# Reviewing a minibinder interface on exosome component Rrp4

This site on Rrp4, a subunit of the RNA exosome, mixes two kinds of chemistry. Nonpolar side chains, many of them on loops, lie among charged residues and exposed backbone groups. A binder has to cover the nonpolar surface without stripping water from polar groups that it cannot pair with. The binder here is a helical protein of 80 residues. Nothing has been tested at the bench: all structures and all effects on binding are a model's predictions.

Target sequence: MDKKEKKNIEKDEEINVEEKTNPEEIEQDRKIVVPGEVIESGSDFLPGEGTRREGKEIVSMRFGLLDMNDKLIKVIPLSGAYVPRPGNVVIGHVYDMTFNGWLIDIASPFNSFLSAMEVGRFVNKNDLSETLNFRDIVVAKIKDIKSRGIDLTMRERGLKRLEGGMLIRINSAKVPRVIGKAGSMVSMLKQETGTNIIVGQNGIIWIGAEDVENELLAKKAIEFIANKPFIHGLTELVKKFLEDEKKKMKITIKPIGPTTEEN

Starting binder: MTEQQLAIYVIRFLILSDAEENLLKFAEYYLSKGGKLTFEDIRDWLNENLDDEYAEEFYYEVEFHLPEEDRETIRREMGR

Each candidate applies a few swaps to the incumbent, the best design so far, and is judged against it. Swapped positions always belong to the binder.

## Helix 1, its neighbors and the polar margin

Candidate 1 is Q4E + I15S + Y60F. Q4 hydrogen-bonds to the backbone of target E27 and R30 and rests against I32, while I15 only grazes target F63 and S79. On helix 4, Y60 lies over target P176, G180 and K181, hydrogen-bonding to the backbone of the first two.

The set is predicted to be severely damaging, and the starting design stays. The model finds no reliable placement for the binder, so contacts cannot single out a cause. One possibility is that glutamate, unlike glutamine, cannot donate a hydrogen bond to the target's backbone.

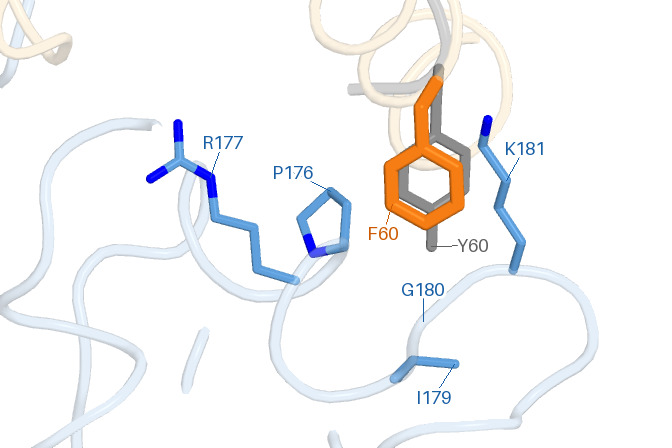
Y60F, with the variant overlaid on the earlier pose, shows the old side chain in gray, the new in orange, and target P176, G180 and K181 in blue. Only one of the repeated predictions is pictured each time, with dashes for its possible hydrogen bonds; the text follows the consensus of the predictions, so the two can differ.

Candidate 2, Q4S + R12I, replaces the same glutamine along with an arginine that forms a salt bridge with target E27 and a hydrogen bond to the backbone of target L78.

The pair is predicted to be tolerated, with no gain to justify keeping it. S4 still bonds to the backbone of target R30 and also reaches D29, while I12 leans on target L78. The salt bridge goes, as does the backbone bond from binder L16 to target K174. The new contacts may roughly repay these losses.

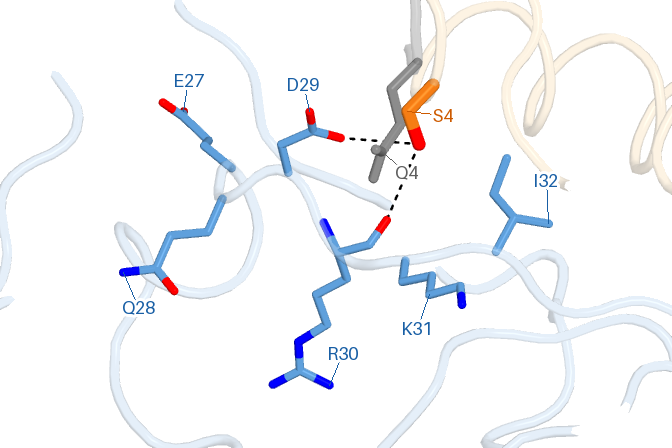
Q4S is shown beside target E27, D29, R30 and I32.

Candidate 3 combines Y9E + L24E + Y30K. Y9 hydrogen-bonds to target R85. On helix 2, L24 has no consistent partner on Rrp4, and Y30 touches target I32 and bonds to its backbone.

The predicted effect is heavily damaging, and the swaps are dropped. No dependable pose emerges. L24 may support the binder's own fold, which a charged replacement could unsettle, but that swap is never tested alone.

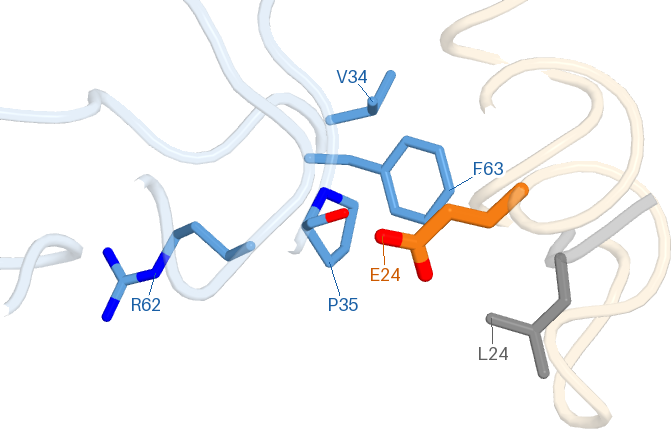
L24E, with the variant superimposed on the earlier pose, appears near target V34, P35, R62 and F63.

Candidate 4, Y9E + R12K, alters the tyrosine bonded to target R85 and the arginine that engages target E27 and L78.

This pair is predicted to be advantageous and becomes the incumbent. K12 keeps the salt bridge to target E27 and lies against L78. E9 gives up the bond to target R85 and sits near the like charge of E27, so the contacts do not readily explain the gain. Y9E alone now seems an unlikely explanation for candidate 3.

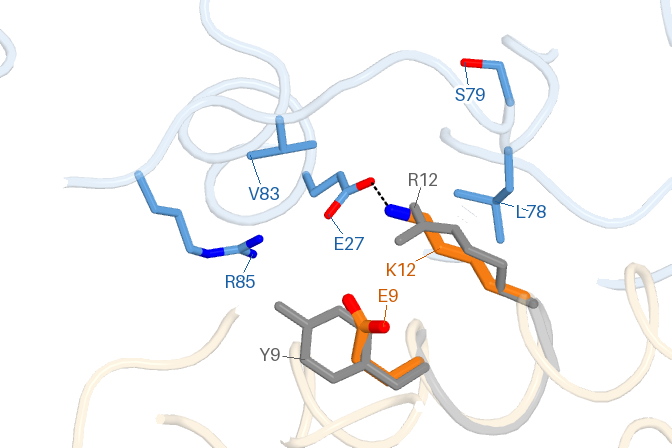
R12K and Y9E are drawn with target E27, L78 and R85.

## Helix 4 and the loop around target F230

Candidate 5 introduces A19S + K36E + E57Q. A19 and K36 sit in loops with no lasting hold on Rrp4, whereas E57, on helix 4, presses against target F230.

The combination is predicted to be advantageous, and all three swaps carry forward. Q57 stays on target F230, and neither loop residue gains a steady contact in this model. A neutral amide is plausibly cheaper than a carboxylate to shield against an aromatic ring, although the loop swaps could also contribute.

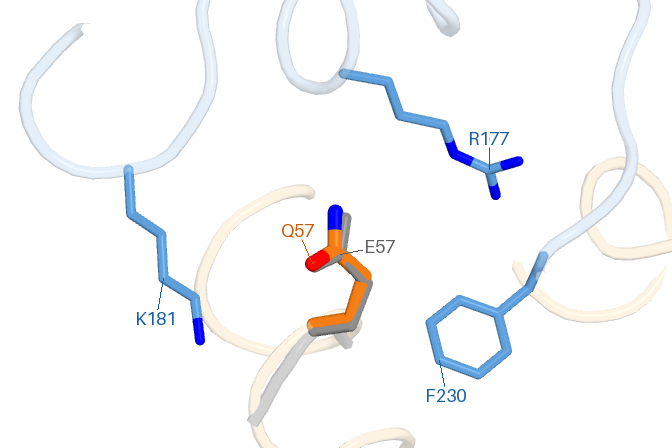
E57Q is shown among target R177, K181 and F230.

Candidate 6 is D51Q + Q57L. Loop residue D51 hydrogen-bonds to target H232, and Q57 meets target F230.

A strongly damaging effect is predicted, so candidate 5 stands. L57 still touches target F230, but Q51 has no stable partner. Binder S17 also loses its bond to target R177, and binder E53 its contact with target H232. The loss of polar contacts around the ring probably outweighs anything leucine offers, though either swap could be responsible.

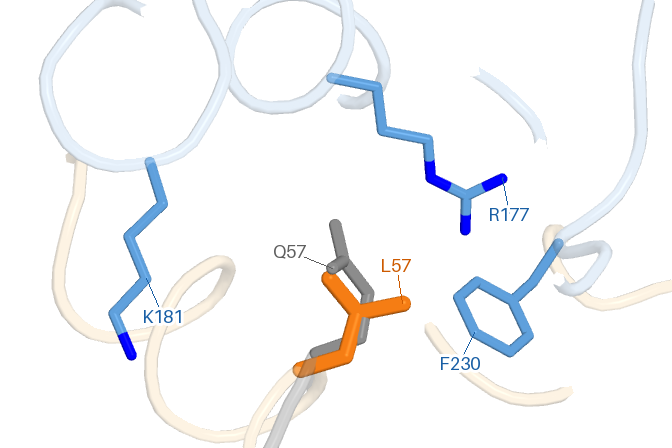
Q57L is pictured with target R177, K181 and F230.

## The patches around target V34 and P176

Candidate 7 makes K12F + Y30M. In the incumbent's model, K12 rests on target L78, while Y30 covers target I32 and V34 and bonds to the I32 backbone.

These swaps are predicted to be damaging and are set aside. F12 and M30 retain the nonpolar contacts, but the backbone bond disappears. Methionine's lack of a hydrogen-bond donor may be the cost, or a rigid ring may fit poorly at position 12.

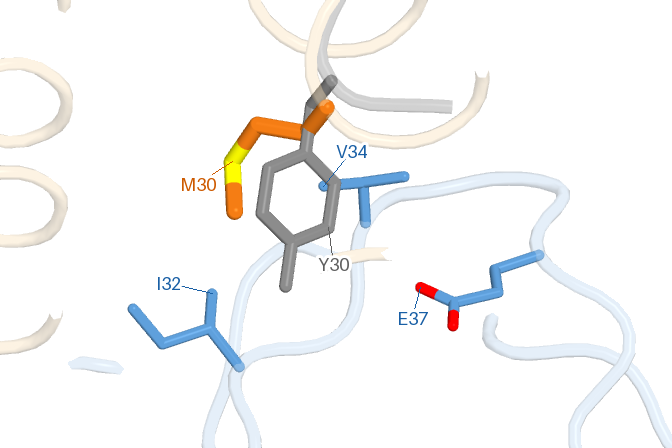
Y30M appears next to target I32, V34 and E37.

In candidate 8, A27M + F64L, one swap enlarges an alanine that abuts target V34 and F63. The other shrinks a phenylalanine that nestles among target V175, P176, I179 and Q201 and bonds to Q201 through its own backbone.

The result is predicted to be severely damaging, and the incumbent holds. The complex cannot be modelled with confidence. Methionine may crowd a close approach of helix 2, leucine may underfill the space left by the ring, or both.

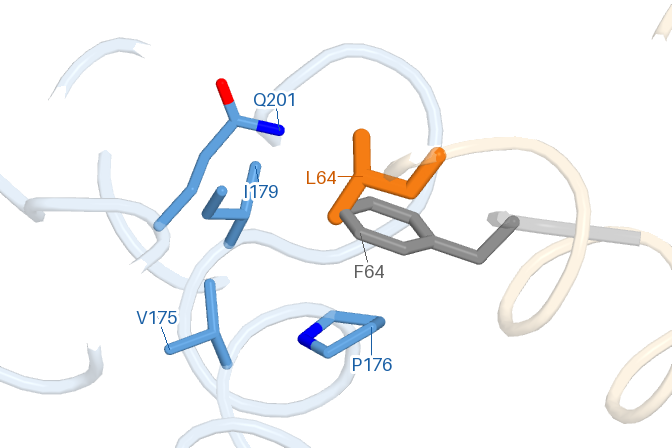
F64L is drawn with target V175, P176, I179 and Q201.

Candidate 9, Y60S + F64W + H65N, changes both aromatic residues touching target P176. It also replaces H65, which contacts target Q201 and uses its backbone to bond to target N88.

This too is predicted to be strongly damaging and is discarded. W64 touches the same residues as F64, though without the backbone bond, and N65 hydrogen-bonds to target N88 and Q201. S60, however, no longer holds onto Rrp4. Removing the ring over target P176, G180 and K181 is a likely cause, but it is not isolated.

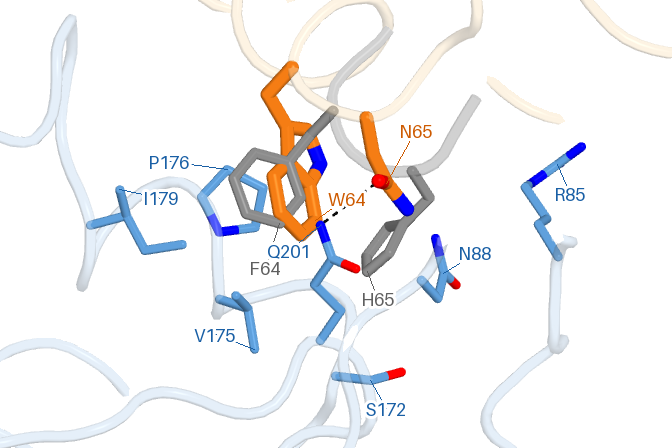
F64W and H65N are shown with target N88, V175, P176, I179 and Q201.

Candidate 10 tries K12W + Y60K + H65Q, replacing side chains that lie against target L78, the P176 patch and Q201, respectively.

The prediction is again heavily damaging, and nothing is kept. With no trustworthy pose, there are no new contacts to interpret. Like candidate 9, it removes both the ring at position 60 and the histidine at 65, so their roles remain entangled, and the bulk of W12 could add to the problem.

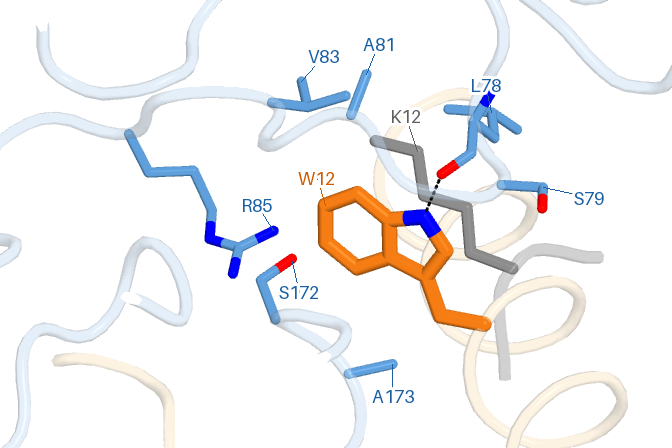
K12W is displayed near target L78, S79, V83 and R85.

Candidate 11 pairs Y30K + Y54M. Y30 spans target I32 and V34, bonding to the I32 backbone, and Y54 on helix 4 leans on target F230.

Together they are predicted to be advantageous, giving a new incumbent. K30 preserves the packing and the backbone bond and adds a salt bridge to target E37, while M54 stays against target F230. Lysine seems to suit this spot because its hydrocarbon stem ends in a charged donor, which M30 lacked. M54 may share the credit. The result also shifts suspicion in candidate 3 toward L24E.

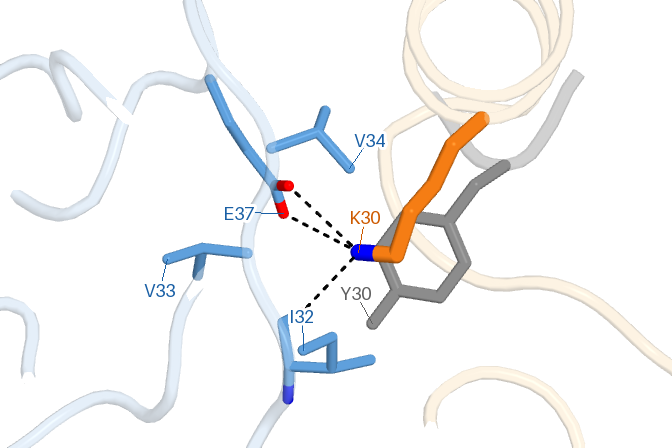
Y30K is seen alongside target I32, V33, V34 and E37.

## The nonpolar face of helix 1 and the edge near target K181

Candidate 12 is I11L + E56D. I11 fits among target I32, F63 and L78, and E56 forms a salt bridge with target K181.

Although chemically conservative, the pair is predicted to be severely damaging and is not retained. The binder shifts on the target, L11 loses steady contact, and D56 only brushes target K181. Isoleucine's branching and glutamate's extra reach may both matter, but their effects cannot be separated here.

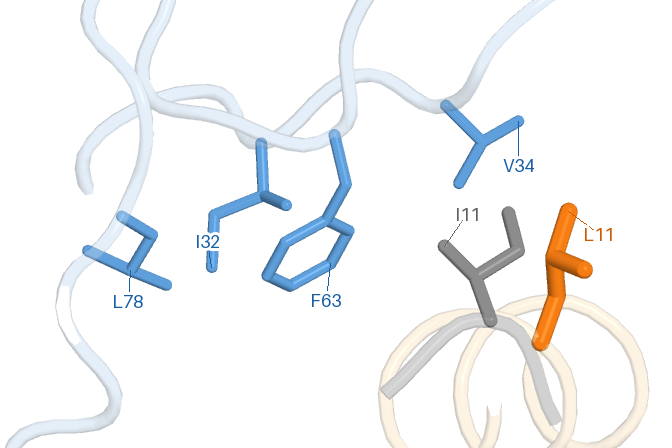
I11L is drawn amid target I32, V34, F63 and L78.

Candidate 13 brings I8F + Y60F + I74V. I8 touches target I32 and L65, Y60 covers the target's P176 patch and bonds to its backbone, and I74 on helix 5 has no regular contact with Rrp4.

These swaps are predicted to be tolerated, leaving the incumbent in place. F60 keeps the packing without the hydrogen bonds, suggesting that the ring matters more than the hydroxyl. F8 additionally reaches target L78, but binder I11 loses that contact and binder K12 loses its bridge to target E27. Gains and losses may cancel.

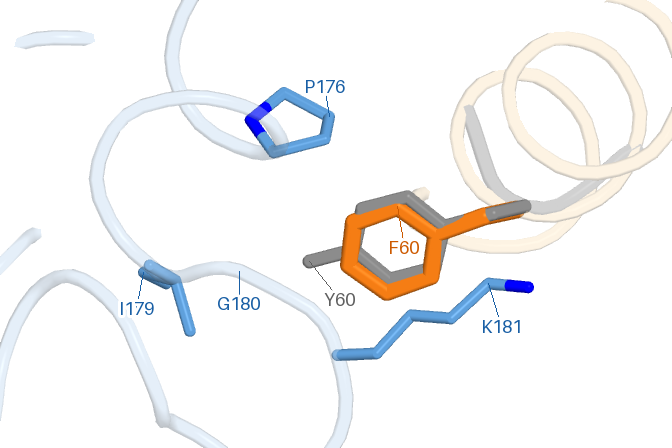
Y60F is shown against target P176, I179, G180 and K181.

Candidate 14, I8F + Y60F, replaces the same residues facing target I32 and P176 while leaving binder I74 intact.

It is likewise predicted to be tolerated and is not adopted. The same trade of contacts around target L78 and E27 recurs, so I74V appears to matter little. In hindsight, Q4E or I15S is a likelier source of trouble in candidate 1 than Y60F.

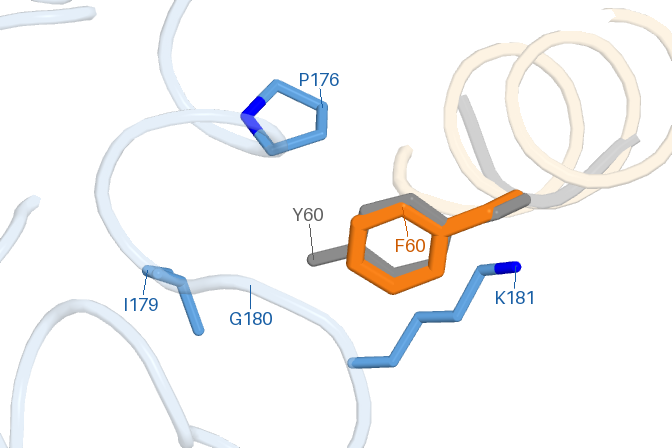
Y60F in this candidate appears with target P176, I179, G180 and K181.

## The whole interface

The best design is candidate 11, which carries Y9E + R12K + A19S + Y30K + K36E + Y54M + E57Q. Relative to the start, these swaps are predicted to be strongly advantageous, and the interface is modelled with confidence. In this complex, binder E36 also forms a salt bridge with target K31.

Final binder: MTEQQLAIEVIKFLILSDSEENLLKFAEYKLSKGGELTFEDIRDWLNENLDDEMAEQFYYEVEFHLPEEDRETIRREMGR

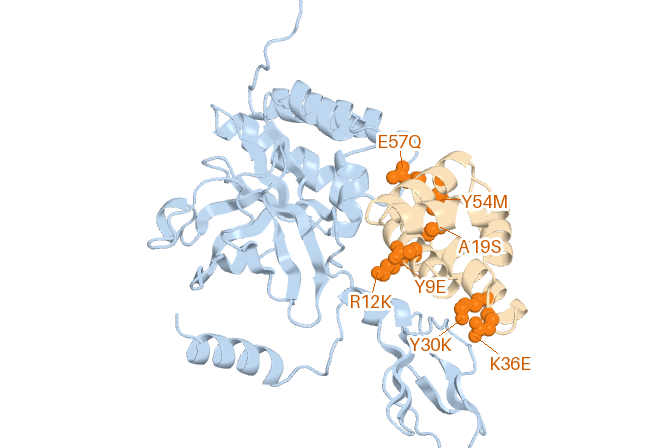
The final complex shows Rrp4 in pale blue and the binder in pale orange, with side chains that differ from the start as orange spheres.

## What Rrp4 wants from a binder

The predictions favor close nonpolar packing on the patch around target I32, V34, F63 and L78. The binder supplies isoleucine or phenylalanine at 8, isoleucine at 11 and a small alanine at 27. At the rim, position 30 appears to want both packing and a hydrogen-bond donor, with lysine also pairing with target E37. Position 12 accepts lysine, arginine or isoleucine, whereas both candidates with an aromatic there fare worse.

Around target P176, the favored designs keep tyrosine or phenylalanine at binder position 60, along with F64 and H65. Around target F230, they use binder M54 and Q57, flanked by binder D51 and E56, which reach target H232 and K181.

The predictions argue against removing the ring at 60, resizing 64, enlarging 27, placing a charge at 24, altering the branching at 11 or disturbing the polar contacts at 51 and 56. Each of these cautions is inferred from swaps made in combination.